A phenylalanine projecting from a helix is the most distinctive residue of this binding site, where it lies among aliphatic side chains near an open strand edge. The target was a putative restriction endonuclease domain-containing protein from Cytophagales, and the binder a 64-residue minibinder.

Target sequence: MSRLELNFPEANALSDDEFFQFCQENQGLKFEKTNTGKIIVMTPTGGRTGSRNIKIYLQIATWNEQQQYGEMFDSSTGFKLPDGSTLAPDASIVSQARWNDLSDDEQEKFPPLCPEFVVELMSKSDQLGTLQAKMQNWLANGAQLAWLIDPQDEKVYIYRPQQELEVINGFDNSLSGEDVLKGLIFNLKVLR

Starting binder: DDDDEEEFAEKIMKAIGKLMEKHGGFNIKVKLLEDSGDEDLLEKIQEGIKEIREELKKKKKKKD

Predicted starting complex, target first:
Amino acid sequence: MSRLELNFPEANALSDDEFFQFCQENQGLKFEKTNTGKIIVMTPTGGRTGSRNIKIYLQIATWNEQQQYGEMFDSSTGFKLPDGSTLAPDASIVSQARWNDLSDDEQEKFPPLCPEFVVELMSKSDQLGTLQAKMQNWLANGAQLAWLIDPQDEKVYIYRPQQELEVINGFDNSLSGEDVLKGLIFNLKVLR
Amino acid sequence: DDDDEEEFAEKIMKAIGKLMEKHGGFNIKVKLLEDSGDEDLLEKIQEGIKEIREELKKKKKKKD
Repeated sequence: MSRLELNFPEANALSDDEFFQFCQENQGLKFEKTNTGKIIVMTPTGGRTGSRNIKIYLQIATWNEQQQYGEMFDSSTGFKLPDGSTLAPDASIVSQARWNDLSDDEQEKFPPLCPEFVVELMSKSDQLGTLQAKMQNWLANGAQLAWLIDPQDEKVYIYRPQQELEVINGFDNSLSGEDVLKGLIFNLKVLR
Repeated sequence: DDDDEEEFAEKIMKAIGKLMEKHGGFNIKVKLLEDSGDEDLLEKIQEGIKEIREELKKKKKKKD
């Protein structure tokens, strides 16, 4: 899967509403927007990645229903971040209080907040360096816990504010939601 | 496969054409962010953008 960058020179950056409308008019494509106004479009997701996404959603959504933590989102949801970008994580969750503080219009468009928790799942064609930069963007914009999951190498890179990167080797391990998603235990073995 | 790439390229070029037409931007540049081996896809999209740009210039001249 490739990422293509569409560069609009200079003052042609779309407003948030224009970008949302553009995405709505071009369903079937997945878009992001950088904080400098460039549009990123992704090639279609492969079946293996799609299958793994469902397994991620199942575990986190099950925990969320039991804990009533908040709203969980799939890979199609973009978030308008404080730095001006609009990014779409593979999975995310926002506390109910923060979600309920948004207006109806904000909930219907790209929510103008950074989720406290995000997951990025590497596909076979992804470059580690590109996704690691995206993880730093998540932290810089307010994420409190972020997982970069690499099924090919069976590694997880765990990002926490103001802490050294932790690397988990091997999918016989489980991941913890820590204090951010208390009680979440995520089974990595199903992503093999 | 080649058919899926062709369909994807057509969708992207259509989306870019809408952007160029609505917002007047004729200088949209496209590049790959990763060394993924999709240079043929990139070339196809770049040629399509060039054609779209030329067609929009013709439409603008007719309006003027």

All structures and binding effects described here came from computational prediction, not from experiment.

The binder laid its first helix against target Phe22 and Leu29, and paired a strand and the following loop with target Arg3, Glu5 and Asn7. Each trial was compared with the reference, the best design up to that point, which changed only where stated. Edited residues belong to the binder, and their contact partners to the target.

## Trial 1

Met20Phe/Gly25Ile altered a helix position and a loop position, neither in steady contact with the target. The predicted verdict was stabilizing for binding, and the variant became the reference. Ile25 rested against target Phe8 and Asn12, while Phe20 made no lasting contact. Added nonpolar burial at position 25 was a plausible cause, although the edits were not separated.

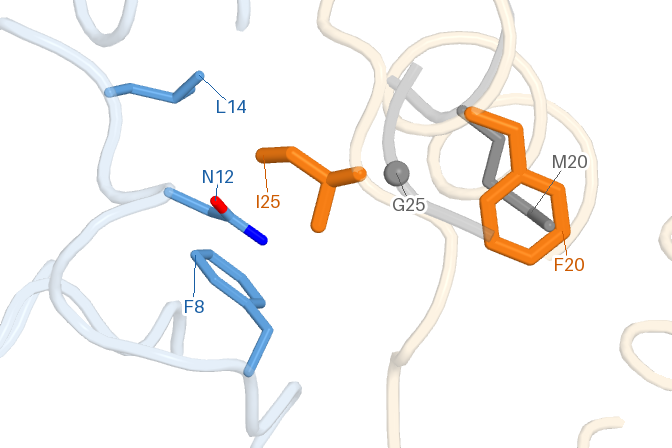
Gly25Ile and Met20Phe near target Phe8, Asn12 and Leu14, with old side chains gray, new ones orange and target residues blue. Only one of the repeated predictions is pictured each time, with dashes for its possible hydrogen bonds; the text counts only contacts that most of the models share.

## Trial 2

Leu19Val/Glu34Asp/Leu41Tyr replaced a helix leucine touching Leu14, Phe22 and Ile39, a loop glutamate salt-bridged to Arg3, and a second-helix leucine grazing Leu4 and Thr43. Next to the reference, the variant was predicted to bind far worse. Asp34 kept the salt bridge and Tyr41 merely brushed Ser2. Val19 met target Phe8 and Phe22 but lost Leu14 and Ile39, suggesting that it underfilled this hydrophobic pocket.

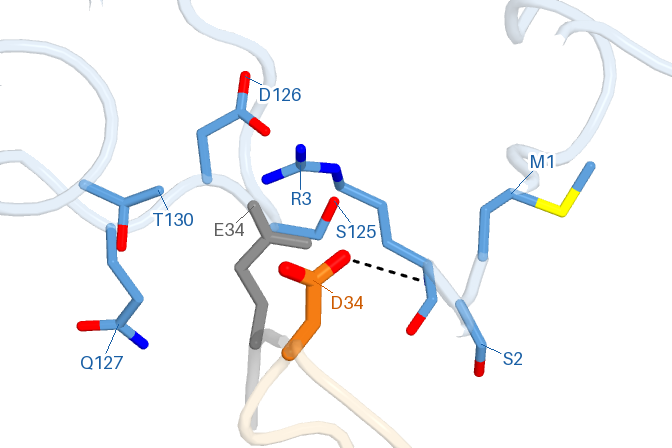
Glu34Asp beside target Arg3, Asp126 and Gln127.

## Trial 3

Ile28Phe/Leu42Val changed a loop residue lying against Leu6 and a second-helix residue scarcely reaching Leu4. The computed call was worse. Phe28 only skimmed Leu6 and Asn7, Val42 remained marginal, and binder Val30 and Lys31 lost packing against the target strand. The ring may have fitted poorly at the start of the strand pairing.

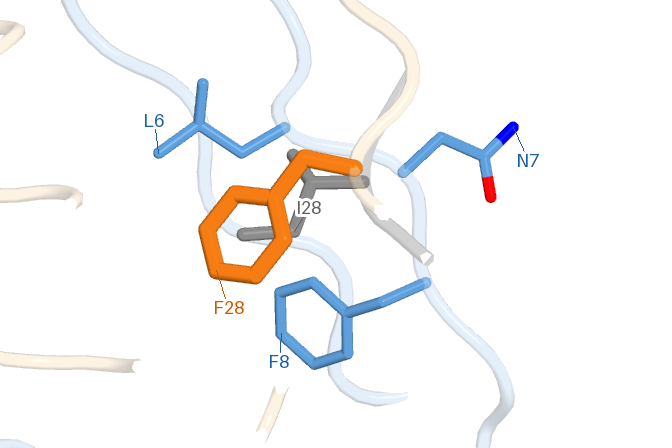
Ile28Phe beside target Leu6, Asn7 and Phe8.

## Trial 4

Lys18Arg/Leu33Met replaced a helix lysine hydrogen-bonded to the Glu25 backbone and a loop leucine lying across Arg3, Glu5 and Ile40. The variant was predicted to be about as able to bind as the reference. Arg18 kept the bond and added one to Asn26, while Met33 reproduced the leucine's contacts. Both edits conserved the original chemistry, which probably explained the tolerance.

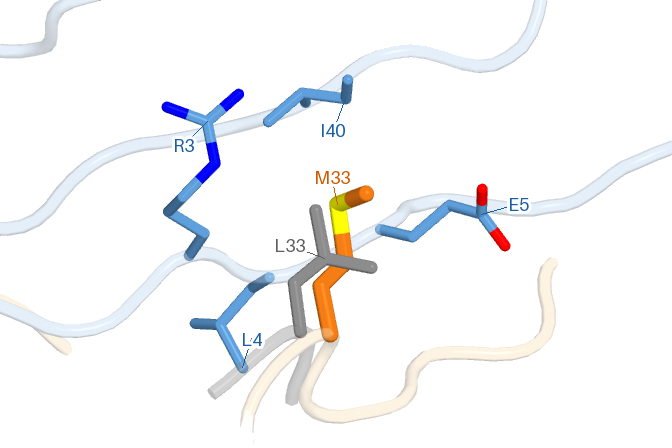
Leu33Met among target Arg3, Glu5 and Ile40.

## Trial 5

Ala15Ile/Lys18Glu/Glu34Arg enlarged a helix alanine facing Phe22 and Asn26, and reversed the charges by the Glu25 backbone and Arg3. With these installed, the design was expected to be an inferior binder. Ile15 reached Phe22, Leu29 and Phe31, but binder Ile12 and Ile16 lost Leu29 and Leu6, respectively. Glu18 sat near the like-charged Glu25, and Arg34 gave up the salt bridge, bonding to the Met1 backbone. Crowding and repulsion could both have contributed.

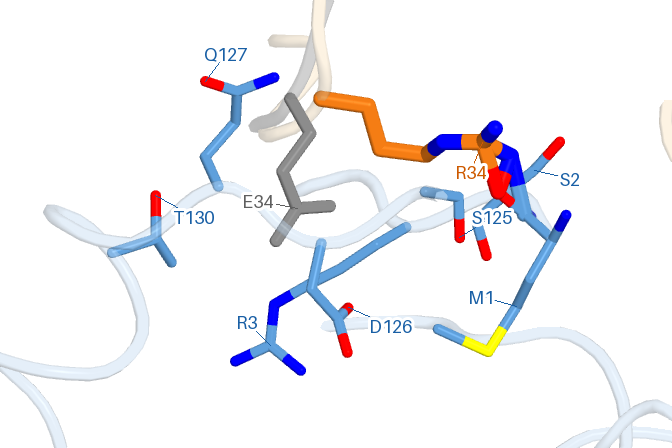
Glu34Arg near target Met1, Arg3 and Ser125.

## Trial 6

Ala15Pro/Val30Leu changed the same alanine and a strand valine resting on Leu4 and Leu6. In the model, the binder now engaged the target far less readily. Pro15 added contacts with Leu29 and Phe31, whereas Leu30 lost Leu6. Proline lacks the amide hydrogen that a helix needs, and leucine favors strands less than valine does, so either may have distorted the binding surface.

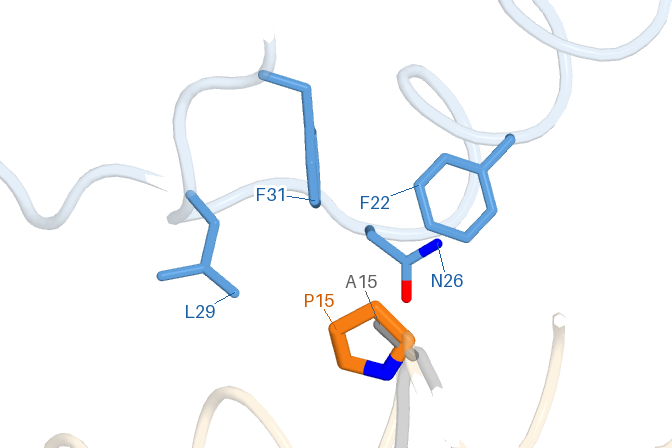
Ala15Pro facing target Phe22, Asn26, Leu29 and Phe31.

## Trial 7

Ile16Met/Glu34Asn replaced a helix residue touching Leu6 and the glutamate that paired with Arg3 but lay near Asp126. The predicted effect on binding was essentially neutral. Met16 retained Leu6, and Asn34 hydrogen-bonded to Ser125 and the backbones of Met1 and Arg3. The salt bridge appeared dispensable, perhaps because these bonds and relief from the neighboring negative charge compensated.

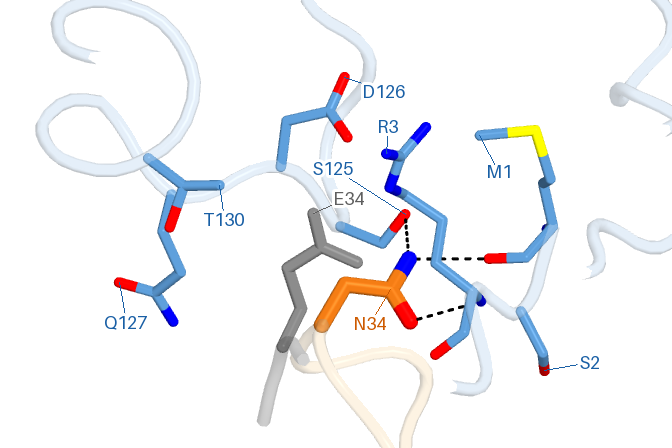
Glu34Asn among target Met1, Ser2, Arg3 and Ser125.

## Trial 8

Lys22His/His23Phe/Val30Phe altered a helix lysine salt-bridged to Glu25, the adjacent histidine on Leu14 and Glu18, and the valine on Leu4 and Leu6. Modelled binding was far worse than for the reference. His22 made only a hydrogen bond to Glu25, Phe23 added Phe22, and Phe30 kept both leucines. Binder Lys31 also lost its salt bridge to Glu5. Weaker charge pairing or excess bulk on the strand may have been responsible.

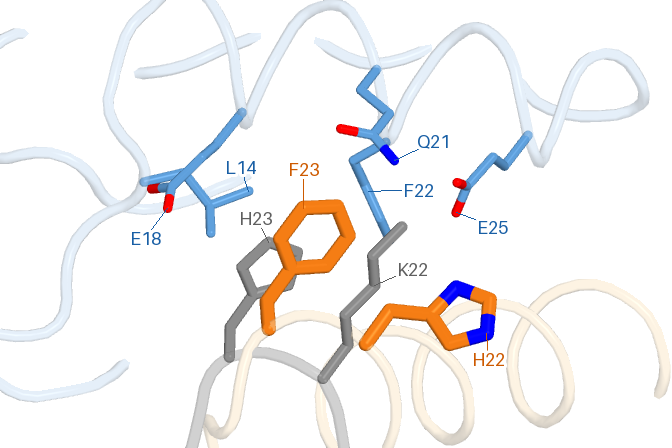
His23Phe and Lys22His near target Leu14, Glu18, Phe22 and Glu25.

## Trial 9

Leu19Gly/Glu34Asp removed the side chain contacting Leu14, Phe22 and Ile39 and shortened the partner of Arg3. The prediction called this pair far worse. Gly19 hardly reached Phe22, and Asp34 stayed near Asp126 without a salt bridge. An emptied pocket and a more flexible helix were likely costs, although the aspartate, also present in trial 2, could not be excluded.

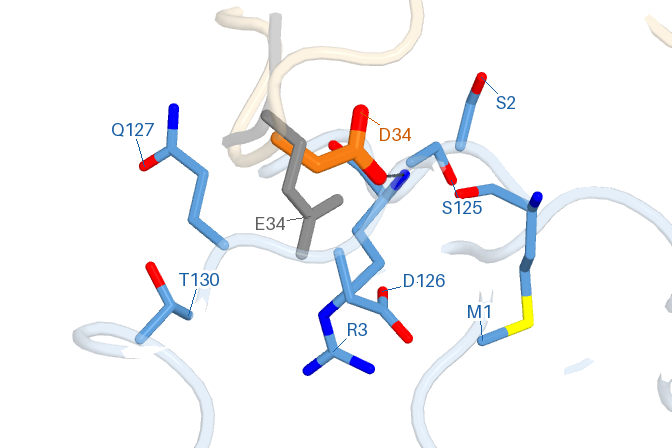
Glu34Asp near target Ser2, Arg3 and Asp126.

## Trial 10

Val30Ile/Lys31His/Asp35Thr changed the valine on Leu4 and Leu6, the strand lysine salt-bridged to Glu5, and a loop aspartate grazing Gln127. The edits were predicted to leave the design less able to bind. Ile30 kept both leucines and Thr35 touched Ser2. His31 preserved the backbone pairing but turned toward Asn7. The lost charge pair may have mattered, as may the separation of binder Leu19 from Leu14.

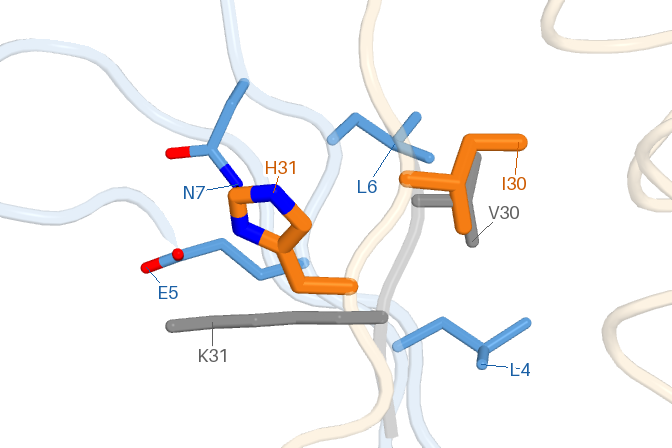
Lys31His and Val30Ile along target Leu4, Glu5, Leu6 and Asn7.

## Trial 11

Lys31Arg/Leu33Val altered the partner of Glu5 and the leucine spanning Arg3, Glu5 and Ile40. With both in place, the model indicated a roughly equivalent binder. Arg31 maintained the salt bridge, and Val33 lost only Ile40. Both kept their backbone hydrogen bonds, which probably mattered more than the exact side chains.

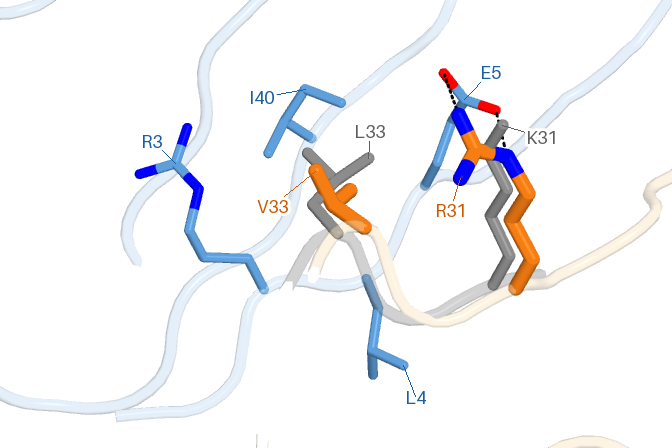
Leu33Val and Lys31Arg beside target Arg3, Glu5 and Ile40.

## Trial 12

Lys11Glu/Lys18Gln/Glu34Ser replaced a helix lysine against Gly28 and Leu29, the lysine bonded to the Glu25 backbone, and the glutamate between Arg3 and Asp126. The binder was now predicted to engage the target more readily, and it became the reference. Glu11 kept Leu29, Gln18 hydrogen-bonded to Asn26, and Ser34 made only glancing contacts. Binder Asp35 gained a hydrogen bond to Gln127, and binder Ala15 reached Phe31. A small, neutral residue at 34 may have let the loop settle, but no edit was tested alone.

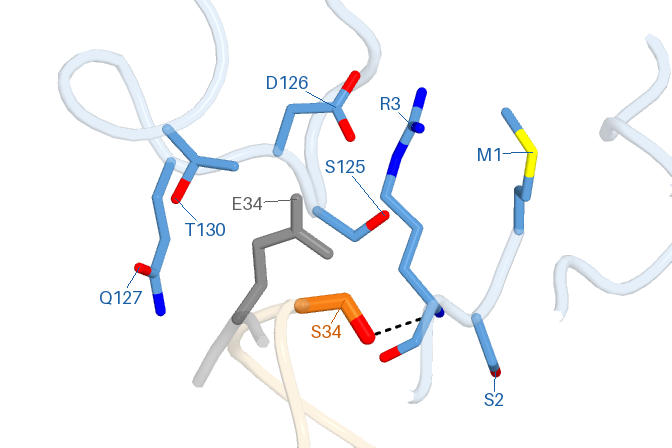
Glu34Ser near target Arg3, Ser125, Asp126 and Gln127.

## Trial 13

Leu19Tyr/Lys29Arg/Leu33Tyr changed the pocket leucine, a strand lysine backbone-paired with Asn7, and the leucine now covering Arg3, Leu4, Glu5 and Ile40. The computed verdict was strongly destabilizing for binding. Arg29 kept its pairing, while Tyr33 lost Leu4 and Ile40. Tyr19 bonded to the Asn12 backbone but lost Ile39, suggesting that a long, polar-tipped ring could not sit as leucine had.

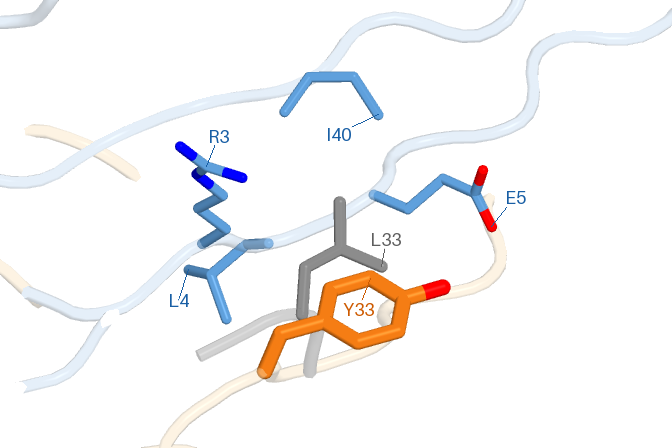
Leu33Tyr beside target Arg3, Leu4, Glu5 and Ile40.

## Trial 14

Phe8Met/Asp35Ser replaced the binder's helix phenylalanine on Thr43 and Pro44 and the aspartate bonded to Gln127 and the Ser125 backbone. Compared with the reference, the variant was expected to bind about equally well. Met8 kept both contacts, and Ser35 retained the backbone bond without Gln127. Neither the ring nor the carboxylate appeared essential.

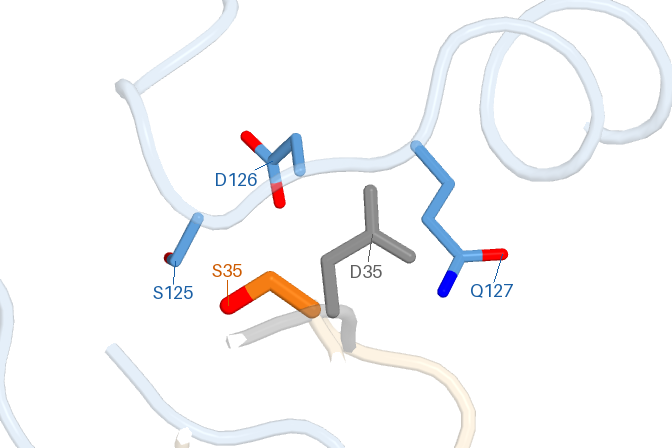
Asp35Ser beside target Ser125, Asp126 and Gln127.

## Trial 15

Asp35Gly/Ile45Val removed that aspartate's side chain and shortened a second-helix residue with no stable target contact. The computed call was no appreciable difference. Gly35 lost the bonds to Ser125 and Gln127, and Val45 just brushed Leu4. These peripheral bonds probably contributed little, as is common where water competes for them.

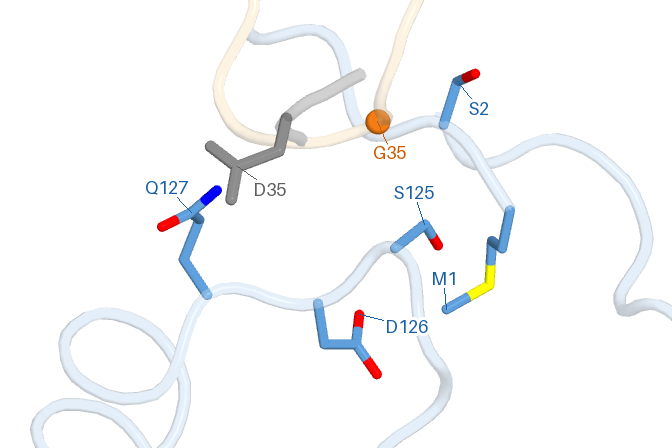
Asp35Gly near target Met1, Ser2, Ser125 and Gln127.

## Trial 16

Phe8Asn/His23Phe/Leu42Tyr altered the residues on Thr43 and Pro44, on Leu14 and Glu18, and at the fringe of Leu4. The variant was predicted to remain about as able to bind. Asn8 kept only Thr43, Phe23 added Phe22, and Tyr42 stayed marginal. Unless the edits offset one another, this tolerance implicated Lys22His or Val30Phe in trial 8.

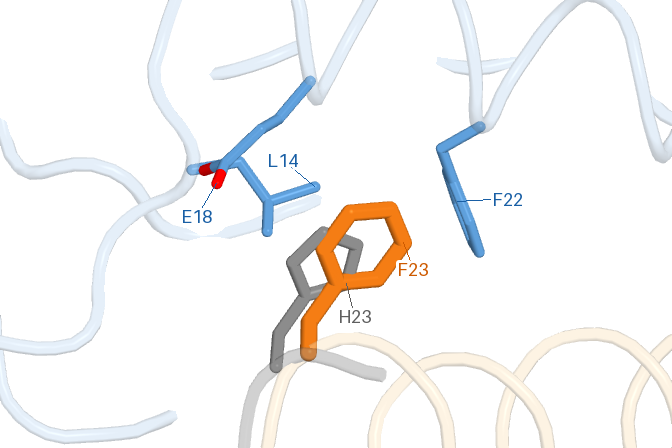
His23Phe against target Leu14, Glu18 and Phe22.

## Trial 17

Leu19Ile/Leu42Trp changed the leucine on Leu14, Phe22 and Ile39 and the one grazing Leu4. So edited, the design was predicted to be a far inferior binder. Trp42 made firmer contact with Leu4. Ile19, like valine earlier, met target Phe8 and Phe22 but missed Leu14 and Ile39. Since the two isomers have the same volume, the pocket seemed sensitive to branching, although the tryptophan may have contributed.

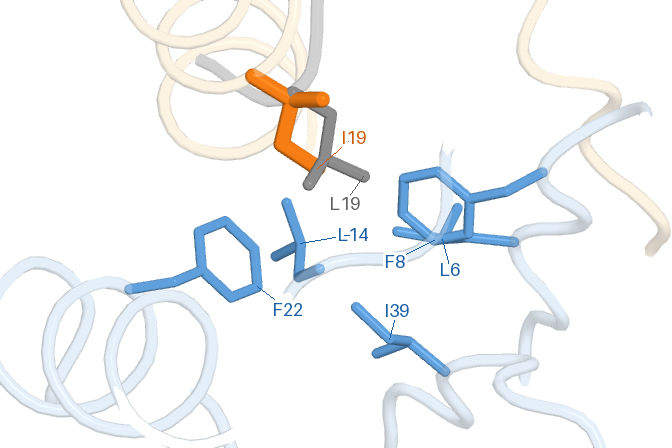
Leu19Ile among target Phe8, Leu14, Phe22 and Ile39.

## Trial 18

Leu19Lys/Lys31Trp replaced the pocket leucine and the lysine backbone-paired with Glu5. The binder was predicted to engage the target far less readily. The model found no reliable bound arrangement, so new contacts could not be assigned. Burying a charge among nonpolar residues was a plausible cause, possibly compounded by the bulky indole on the strand.

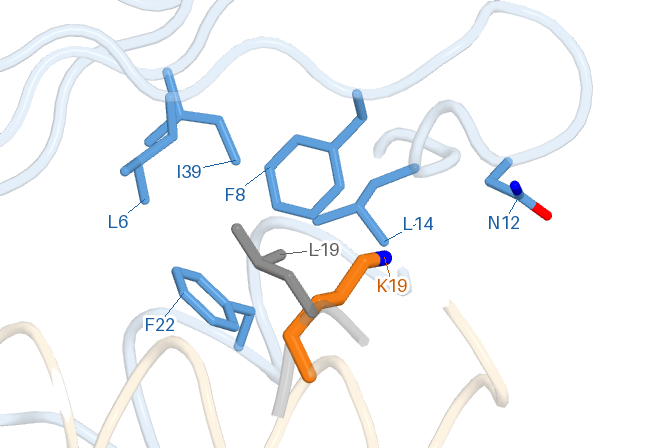
Leu19Lys with target Phe8, Leu14, Phe22 and Ile39.

## The resulting design

The best design overall came from trial 12 and carried Lys11Glu/Lys18Gln/Met20Phe/Gly25Ile/Glu34Ser. It was predicted to bind better than the starting design, through a confidently modelled interface.

Final binder: DDDDEEEFAEEIMKAIGQLFEKHGIFNIKVKLLSDSGDEDLLEKIQEGIKEIREELKKKKKKKD

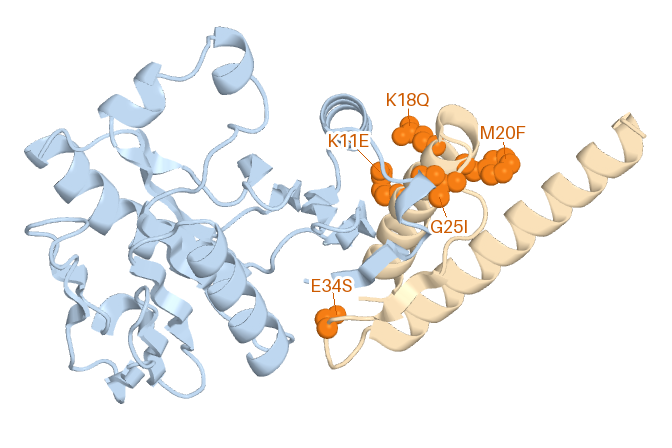
The final complex, with the target pale blue, the binder pale orange and side chains differing from the start shown as orange spheres.

The predictions favored a hydrophobic helix face joined to a backbone-paired strand. Leucine was preferred at binder position 19, against target Leu14, Phe22 and Ile39. Every variant with a smaller, beta-branched, aromatic or charged replacement was predicted to bind far worse, though each carried other edits too. With the same caveat, the favored binder residues were a small alanine at 15 against Phe22, isoleucine at 25 over target Phe8, isoleucine at 28 on Leu6, and valine at 30 on Leu4 and Leu6.

Binder positions 29, 31 and 33 supplied backbone bonds to Asn7, Glu5 and Arg3, with lysine or arginine suiting 31 and a nonaromatic hydrophobic residue suiting 33. Lysine at 22 complemented Glu25, and neutral polar residues served at 18 and 34, while positions 8, 23 and 35 were more permissive. The predictions argued against proline or added bulk at 15, an acidic residue at 18, aspartate or arginine at 34, and aromatic rings at 28, 30, 31 or 33.